# Design review: a nanobody against an AraC-type DNA-binding protein

Target, an AraC-type DNA-binding protein from Burkholderiales: MANDARLLRIAGALLADPARRWSLQAWADWAGLSSRSLSRRFVAETSLRFTAWTQRVRLLRSLEWLADGQPVTRVALELGYDSVSAFIALFKRERGRTPAAYFGRQAAPVGHSGPKLT

Starting nanobody, numbered sequentially along the chain: QVQLQESGGGLVQAGGSLRLSCAASGNTSRISRSGWYRQAPGKEREFVASISVLGGAEYADSVKGRFTISRDNAKNTVYLQMNSLKPEDTAVYYCAVREAGTSLYAPDFDYWGQGTQVTVSS

This is the structural model for those sequences.
């Protein structure tokens, strides 16, 4: 990962609270560097742009929790999504199937879900 | 709208313990993280601890190993168990919650309680 202590601090905070939706500038301010420096150093050390990395972290954490049997609605909340359908859409885009199909049974991709799911 | 009510503050001797509670009411279904901040006289408000809906906890370095945050989802209540209290822990403790959202500029915590005083005497 990063050798810079400030980048390690940011990565650690995101792993602990992946729902945090701070802007790049807010993260840079919190860690004590400019947003341009954060952006350049993050790409140099991880090969990913900061926003792509944060989305990947959220997806990986979702896979862990869903595999552990957590309800999709609670996982969506944990990751900071204000709607379950927004989370399901992202998950389907990235994994090719809805969370239910991916972990429950083979099914065609599902384009709908609502706040009524558990 | 979420309303928060703290309780459990008071006066305690150094080395003692207190348990703070924060009961949430109103539209609580979208709370994604709950936490505690504190503010001593003449100082800026500082982070103490937070806990997510799935139970992931985060602590300030100054309280790690002494404080434990926990949550009772059925009661919509968050607790802060404070052990091995020091005079430096004297502050007003504020409960705070964050609602789920996708805004890049969303505040870290959206609703705040009125605070409860904790005083640790030497």
């Amino acid at each position: 990962m990063a050798n810079d202590a400030r980048l390690l601090r940011i990565a650690g905070a995101l792993l602990a609270d992946p729902a945090r939706r701070w802007s790049l500038q807010a993260w840079a301010d919190w860690a004590g560097l400019s947003s341009r420096s954060l952006s350049r150093r993050f790409v140099a050390e991880t090969s990913l742009r900061f926003t792509a990395w944060t989305q990947r972290v959220r997806l990986l954490r979702s896979l862990e929790w869903l595999a552990d049997g957590q309800p999709v609605t609670r996982v969506a909340l944990e990751l900071g999504y204000d709607s379950v359908s927004a989370f399901i859409a992202l998950f389907k885009r990235e994994r090719g199937r809805t969370p239910a199909a991916y972990f429950g049974r083979q099914a065609a991709p599902v384009g709908h879900s609502g706040p009524k799911l558990t | 709208q979420v309303q928060l009510q703290e309780s459990g503050g008071g006066l305690v001797q150094a080395g003692g313990s207190l348990r703070l509670s924060c009961a949430a009411s109103g539209n609580t279904s979208r709370i994604s993280r709950s936490g505690w901040y504190r503010q001593a006289p003449g100082k800026e408000r500082e982070f103490v601890a937070s806990i997510s809906v799935l139970g992931g906890a985060e602590y300030a370095d100054s309280v790690k190993g002494r404080f434990t945050i926990s949550r009772d989802n059925a009661k919509n209540t968050v607790y802060l168990q404070m052990n091995s209290l020091k005079p430096e822990d004297t502050a007003v403790y504020y409960c705070a919650v964050r609602e789920a959202g996708t805004s890049l500029y969303a505040p870290d915590f959206d609703y705040w309680g009125q605070g409860t005083q904790v005083t640790v005497s030497s």

All structures here are computer models, and the binding outcomes drawn from them are predicted rather than measured.

## 1. Leu54→Val/Ser103→Gln/Leu104→Ile

The binder with Leu54→Val/Ser103→Gln/Leu104→Ile is predicted to be a far weaker hit than its parent, the starting design. In the parent, CDR2 Leu54 rests against target Trp65, Gln70, Arg74 and Glu78, while the mutated CDR3 residues only graze the target. The variant yields no reliable complex. Shorter, branched valine may fit that patch poorly, but its effect is not isolated.

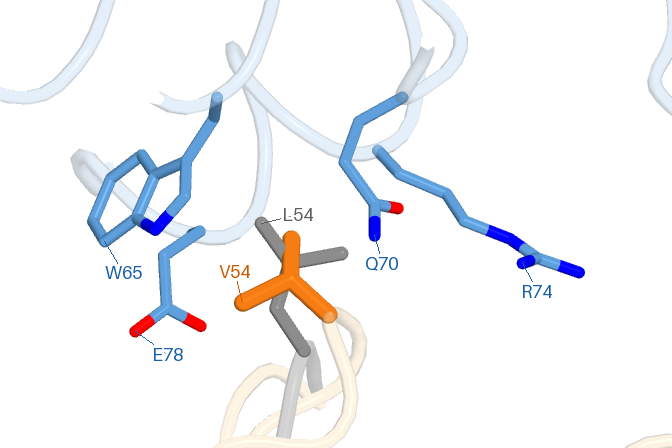
Binder Leu54→Val, with the old side chain gray, the new one orange, and target Trp65, Gln70, Arg74 and Glu78 blue. The close-ups each come from a single predicted structure, whose polar contacts are dashed; the description keeps to bonds found in a majority of the models.

## 2. Arg30→Val

Arg30→Val is a large predicted regression from the parent. Binder Arg30, in CDR1, only brushes target Leu77 and Asp82, yet the valine variant cannot be placed with confidence. Losing a positive charge near Asp82 may matter, although such light contacts do not explain so large a drop.

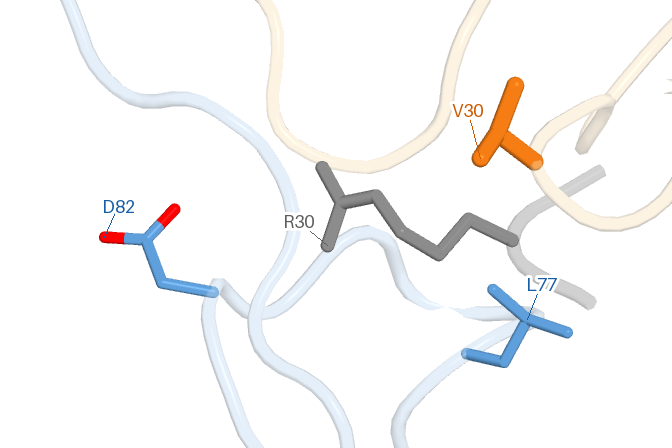
Binder Arg30→Val with target Leu77 and Asp82.

## 3. Ile31→Leu/Arg33→Lys/Val53→Thr

In the modeled complex, Ile31→Leu/Arg33→Lys/Val53→Thr reduces affinity, so the parent stays. Binder residue 31 still skims target Leu77. Binder Lys33 keeps the salt bridge to target Asp17 but sits near the like charge of target Arg20. Binder Thr53 trades valine's packing against target Leu77 and Glu78 for an added hydrogen bond to Glu78. CDR3 contacts also shift, leaving no single clear cause.

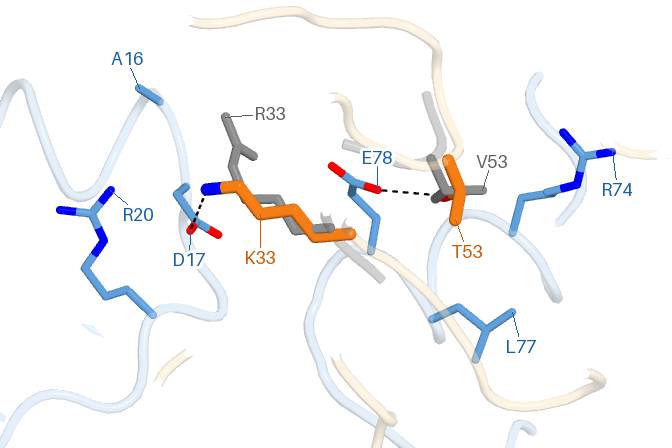
Binder Val53→Thr and Arg33→Lys with target Asp17, Arg20, Leu77 and Glu78.

## 4. Ser32→Asn/Ser52→Leu/Val53→Leu/Arg98→Lys

With Ser32→Asn/Ser52→Leu/Val53→Leu/Arg98→Lys, the binder is expected to be a much weaker hit than the parent. No dependable pose emerges. The parent's Ser52 and Val53 engage target Glu78, its Arg98 pairs with target Asp17, and its Ser32 grazes target Leu77. Leucine cannot replace the Ser52 hydroxyl, which is one of several possible causes.

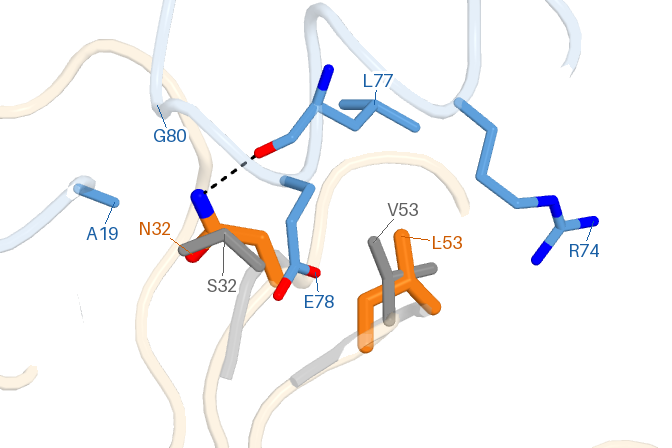
Binder Val53→Leu and Ser32→Asn with target Arg74, Leu77 and Glu78.

## 5. Ser52→Arg

Ser52→Arg is computed to be a steep regression from the parent. Binder Ser52 hydrogen-bonds to target Glu78. Arginine could in principle pair with that carboxylate, but the variant has no credible placement, suggesting that the site lacks room for a long side chain.

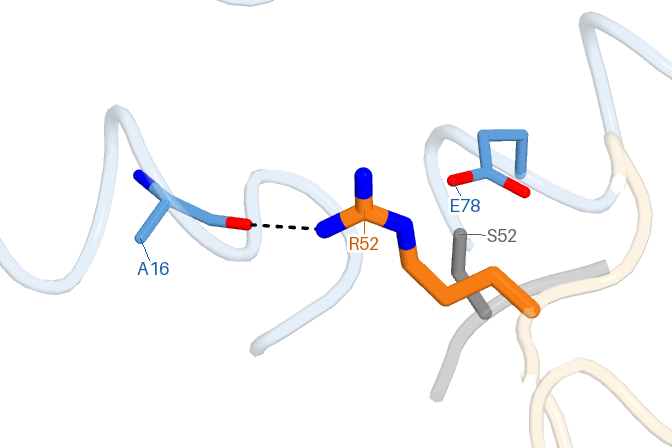
Binder Ser52→Arg with target Ala16 and Glu78.

## 6. Arg33→Tyr/Tyr105→Phe/Asp108→Tyr

The Arg33→Tyr/Tyr105→Phe/Asp108→Tyr variant sharply reduces predicted affinity. The parent has salt bridges from its Arg33 to target Asp17 and from its Asp108 to target Arg20, while its Tyr105 leans on target Ser23. The variant's binding mode is uncertain. Neutral tyrosines cannot sustain those charge pairs, which plausibly contributes.

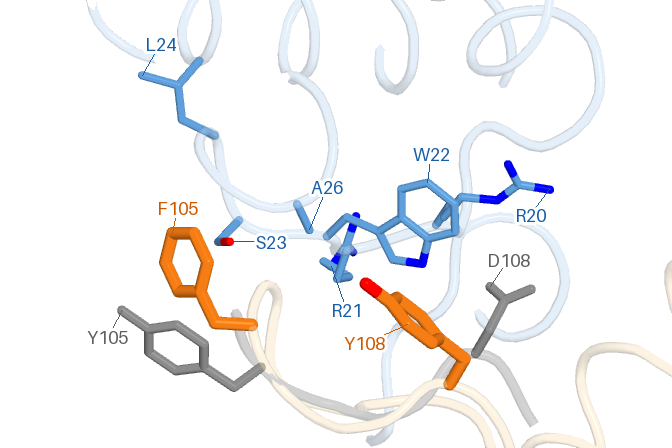
Binder Asp108→Tyr and Tyr105→Phe, overlaid on the parent's pose, with target Arg20, Trp22 and Ser23.

## 7. Ser52→Lys/Glu58→Asp/Gly101→Gln/Tyr105→Asp

The binder carrying Ser52→Lys/Glu58→Asp/Gly101→Gln/Tyr105→Asp models as a far weaker hit than the parent. The original residues contact target Glu78, Arg20, the Gly80 backbone and Ser23, respectively. Without a trustworthy pose, new contacts are unknown. Another long side chain at binder position 52 is a suspect, though the other mutations may add to the loss.

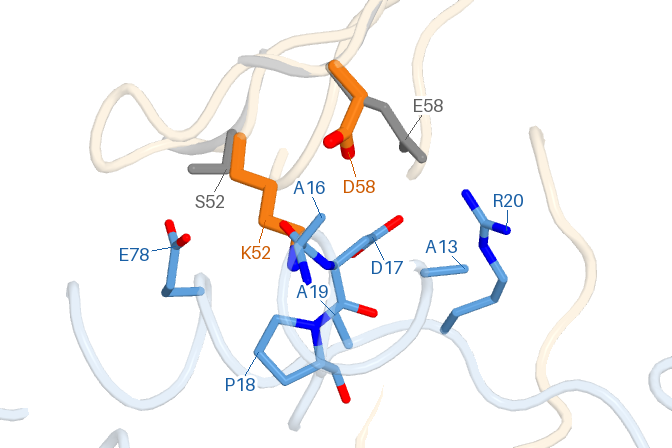
Binder Glu58→Asp and Ser52→Lys, overlaid on the parent's pose, with target Asp17, Arg20 and Glu78.

## 8. Leu104→Lys

Leu104→Lys is a predicted improvement and becomes the new parent. Binder Leu104 lightly touches target Arg21, Trp22 and Ser23, whereas lysine makes no persistent contact. The contacts therefore do not explain the gain, which may arise indirectly through the shape of CDR3.

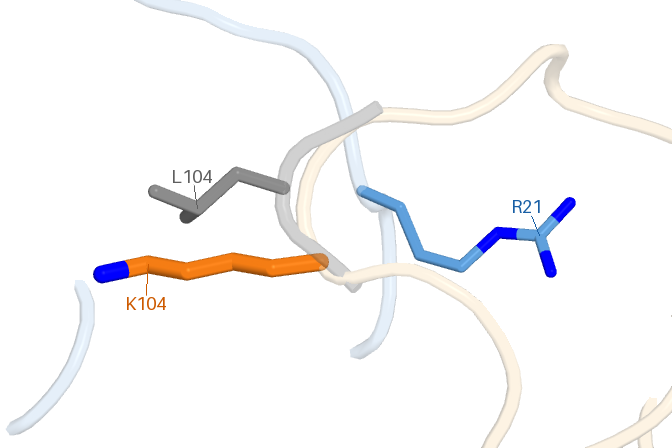
Binder Leu104→Lys with target Arg21.

## 9. Lys104→Trp

In the modeled complex, Lys104→Trp is roughly affinity-neutral, and the parent keeps lysine. Neither side chain holds a steady target contact, although binder Thr102 and Asp108 gain contacts with target Arg21. Since tryptophan does about as well, lysine's advantage over leucine probably does not require its charge.

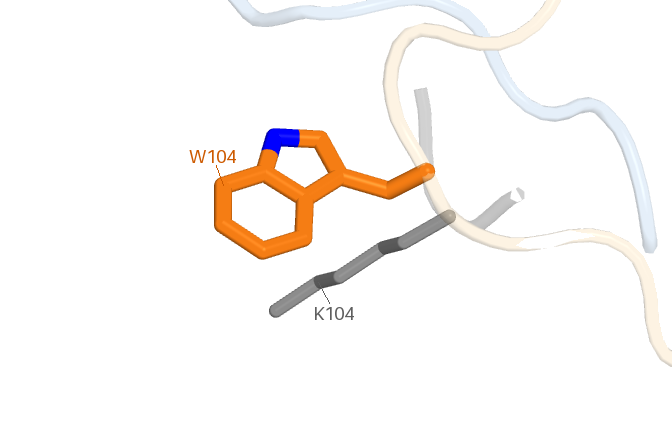
Binder Lys104→Trp, with no target residue near enough to draw.

## 10. Leu54→Tyr/Glu58→Val/Tyr105→Ile

With Leu54→Tyr/Glu58→Val/Tyr105→Ile, the binder is predicted to be a much weaker hit than the parent. The mutations enlarge the residue facing the target's Trp65 patch, remove the acid paired with target Arg20, and replace a ring lying against target Trp22 and Ser23. No convincing complex results, and any of these changes could be responsible.

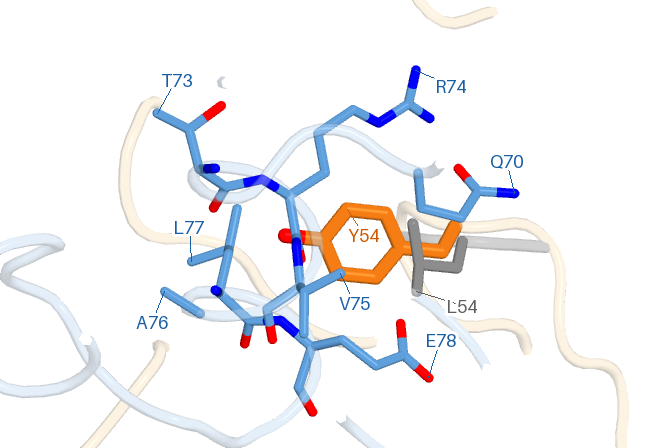
Binder Leu54→Tyr, overlaid on the parent's pose, with target Gln70, Arg74, Val75 and Glu78.

## 11. Leu54→Phe/Ser103→Gly/Lys104→Trp

Leu54→Phe/Ser103→Gly/Lys104→Trp is a large computed regression from the parent. Binder Phe54 retains leucine's contacts with target Trp65, Gln70, Arg74, Val75 and Glu78. Binder residue 103 still grazes target Arg21, against which the new Trp104 now packs. These largely preserved contacts do not account for the drop.

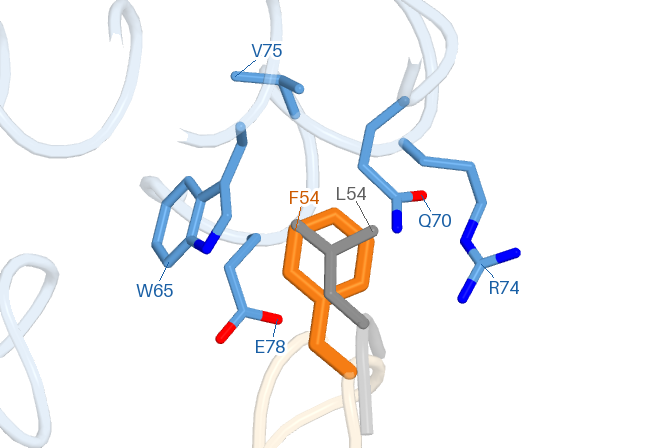
Binder Leu54→Phe with target Trp65, Gln70, Arg74, Val75 and Glu78.

## 12. Leu54→Phe

Leu54→Phe alone lowers predicted affinity relative to the parent. The ring meets the same target residues as leucine. Around target Asp82, binder Ala100 loses its packing and binder Arg30 gains a hydrogen bond to the backbone. The extra bulk may shift how the binder sits. The loss is milder than in variant 11, suggesting that the CDR3 mutations add a cost there.

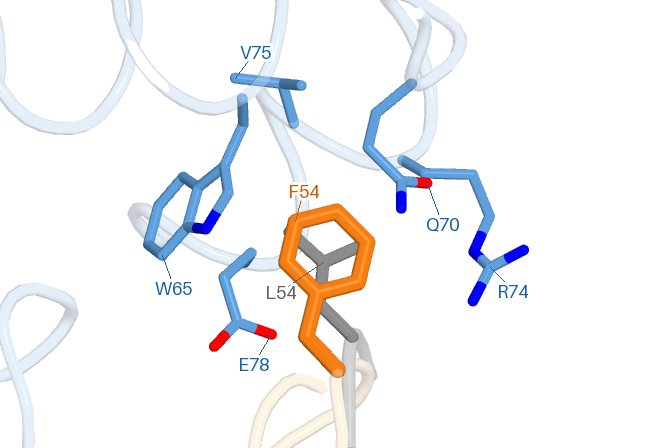
Binder Leu54→Phe beside target Trp65, Gln70, Arg74, Val75 and Glu78.

## 13. Leu54→Phe/Gly56→Leu/Ser103→Gly/Ala106→Pro

The binder with Leu54→Phe/Gly56→Leu/Ser103→Gly/Ala106→Pro is predicted to be a stronger hit and becomes the parent. Binder Leu56 reaches target Pro18, where glycine has no stable contact, and binder residue 106 moves its packing from target Arg21 to Trp22. Binder Phe54 keeps leucine's partners, Gly103 remains peripheral, and Lys104 gains a main-chain hydrogen bond with target Ser23.

Because Phe54 alone is unfavorable, the new nonpolar contacts of Leu56 and Pro106 are plausible sources of the gain, though neither is tested separately.

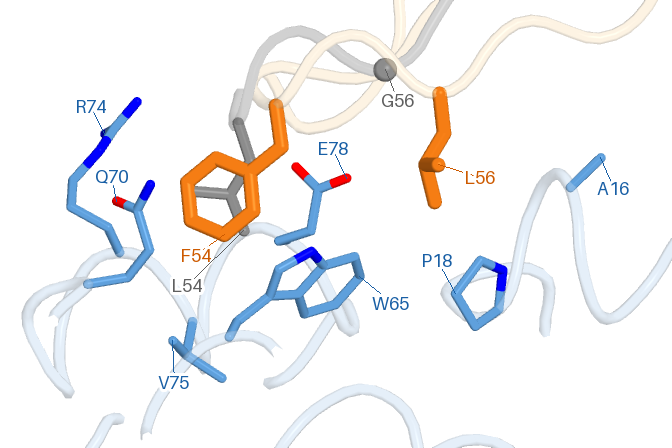
Binder Leu54→Phe and Gly56→Leu with target Ala16, Pro18, Trp65 and Glu78.

## 14. Phe54→Trp

Phe54→Trp is a severe predicted regression from the new parent. Binder residue 54 loses its contact with target Val75 and its backbone hydrogen bond to target Glu78. Farther away, binder Arg30 and Gly101 lose their hydrogen bonds to target Asp82 and Gly80. The indole appears too large to fit without disturbing neighboring loops.

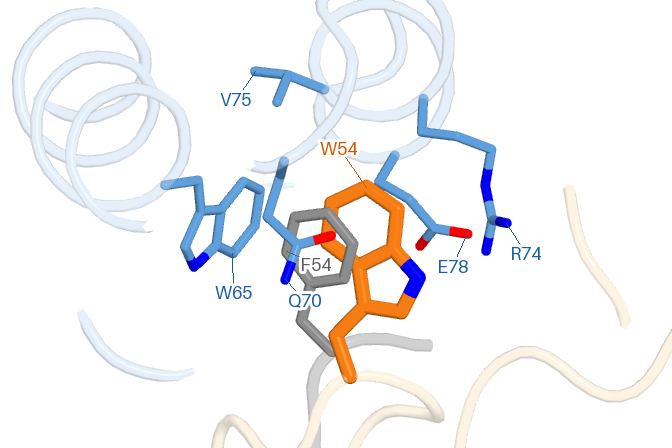
Binder Phe54→Trp with target Trp65, Gln70, Arg74, Val75 and Glu78.

## 15. Arg33→Pro/Arg98→Ile/Gly103→Arg/Lys104→Gly

The Arg33→Pro/Arg98→Ile/Gly103→Arg/Lys104→Gly variant is expected to reduce affinity greatly. It removes the binder arginines that form salt bridges with target Asp17 and alters the loop beside target Arg21 to Ser23. No well-defined pose remains. Leaving Asp17 unpaired is a reasonable explanation, but proline and the relocated glycine could also reshape the binder's backbone.

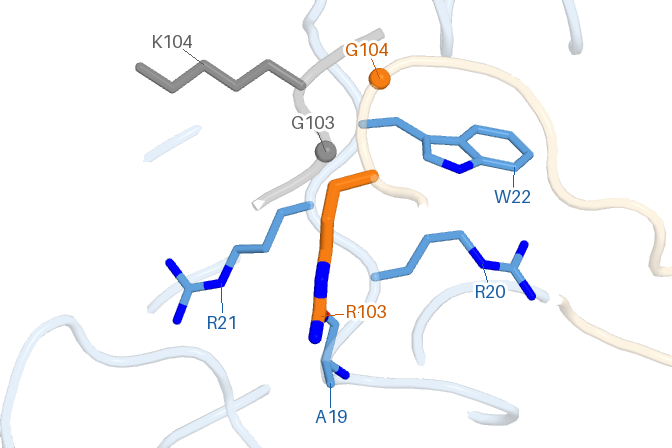
Binder Gly103→Arg and Lys104→Gly with target Ala19, Arg20, Arg21 and Trp22.

## 16. Ser29→Thr/Arg30→Ile/Ser32→Thr/Thr102→Asn

With Ser29→Thr/Arg30→Ile/Ser32→Thr/Thr102→Asn, the binder models as a far weaker hit than the parent. It adopts a different pose, in which its Thr32 and Asn102 hydrogen-bond to target Asp68 and its Thr29 and Ile30 make no lasting contact. Losing the interaction of binder Arg30 with target Asp82 may contribute, consistent with variant 2.

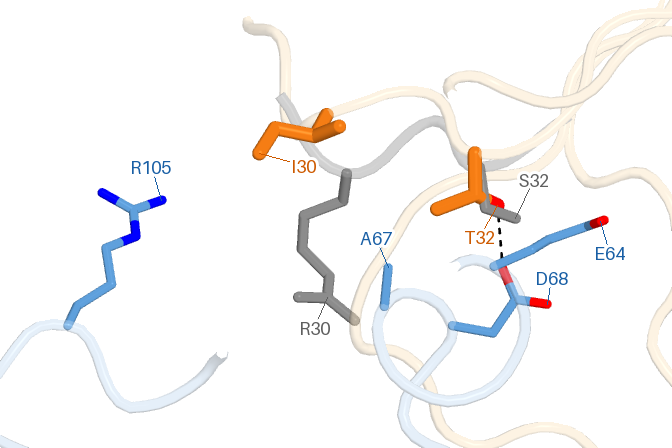
Binder Arg30→Ile and Ser32→Thr, with the parent overlaid on the new pose, beside target Glu64, Ala67, Asp68 and Arg105.

## 17. Ser32→Thr/Val53→Thr/Tyr105→Glu

Ser32→Thr/Val53→Thr/Tyr105→Glu is a computed improvement and is carried forward as the parent. Binder Thr32, with its extra methyl group, packs against target Leu77, which serine only brushes. Binder Thr53 adds a hydrogen bond to target Glu78, and binder residue 105, previously out of steady contact, grazes target Trp22. Binder Arg30 exchanges its packing and hydrogen bond at target Asp82 for a salt bridge, while binder Lys104 loses its bond to target Ser23.

Each threonine also appears in a losing variant (3 and 16), so the credit belongs to the combination.

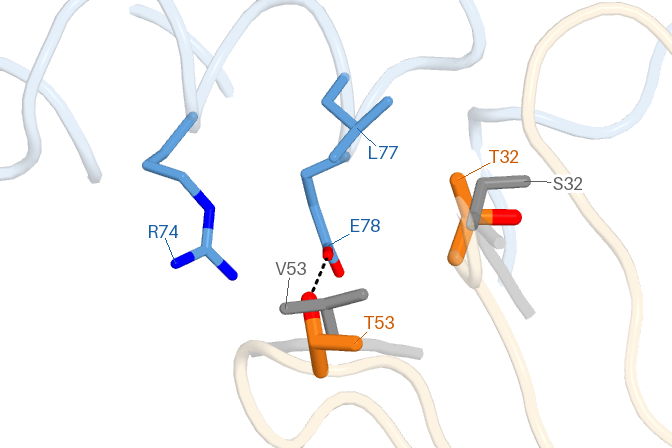
Binder Val53→Thr and Ser32→Thr with target Arg74, Leu77 and Glu78.

## 18. Arg33→Lys/Ser52→Asp/Ala100→Thr

The Arg33→Lys/Ser52→Asp/Ala100→Thr variant greatly lowers predicted affinity, and the parent stays. The parent's Arg33 engages target Asp17 and the Ala16 backbone, its Ser52 bonds to target Glu78, and its Ala100 nestles against target Leu77 and Gly80. The variant cannot be positioned reliably. Aspartate may repel Glu78, lysine may not reproduce arginine's hydrogen bonding, and threonine may crowd alanine's site.

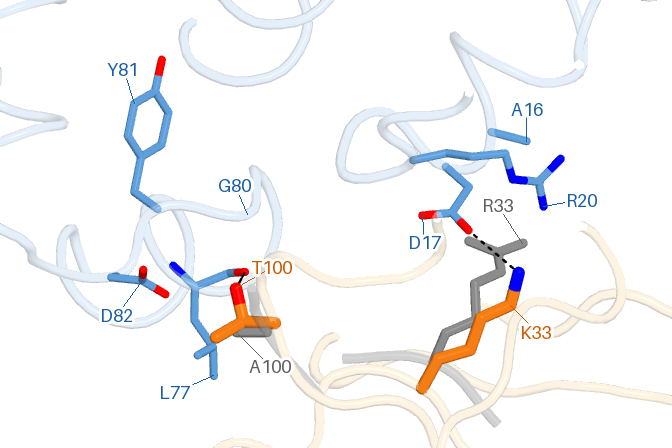
Binder Ala100→Thr and Arg33→Lys with target Ala16, Asp17, Leu77 and Gly80.

## The best design

Variant 17 is the best design, predicted to bind far better than the start. It accumulates the mutations of variants 8, 13 and 17: Ser32→Thr/Val53→Thr/Leu54→Phe/Gly56→Leu/Ser103→Gly/Leu104→Lys/Tyr105→Glu/Ala106→Pro. Its interface is modeled with confidence.

Final sequence: QVQLQESGGGLVQAGGSLRLSCAASGNTSRITRSGWYRQAPGKEREFVASISTFGLAEYADSVKGRFTISRDNAKNTVYLQMNSLKPEDTAVYYCAVREAGTGKEPPDFDYWGQGTQVTVSS

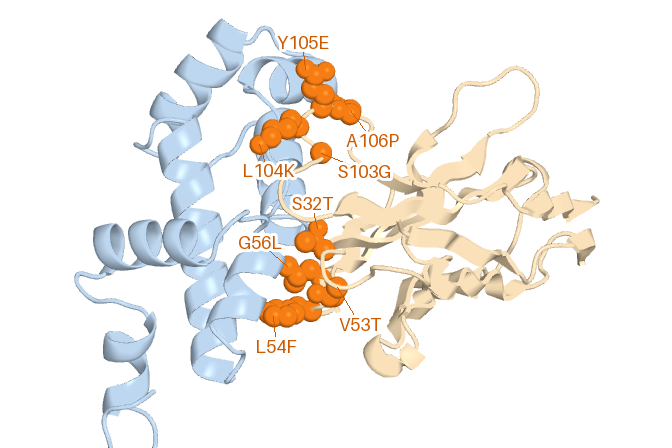
The final complex, with the target pale blue, the binder pale orange, and side chains that differ from the start as orange spheres.

## What this target wants from a binder

The predictions favor complementary charges: binder Arg33 and Arg98 at target Asp17, binder Glu58 at target Arg20, and binder Arg30 near target Asp82. Of these, only Arg30 is tested alone.

Around target Glu78, they favor small hydroxyl side chains, as in binder Ser52 and Thr53. Binder position 54 suits a medium-sized hydrophobic residue against the target's Trp65 patch. Leucine outperforms phenylalanine in their direct comparison, although the best design carries phenylalanine.

The favored combinations also supply nonpolar packing from binder to target: Leu56 against Ala16, Pro18, Arg61 and Trp65, Pro106 against Trp22, and Thr32 against Leu77. They retain binder Asp108 at target Trp22, and the small binder residues Ala100 and Gly101 beside target Gly80. Binder position 104 accepts lysine or tryptophan as a single change.

The models argue against long or acidic residues at binder position 52, tryptophan at 54, and hydrophobic replacements for the salt-bridging residues. Single mutations support this advice at positions 30, 52 and 54, while the warning about acid at 52 and the other charge pairs rest on combined mutations and are less certain.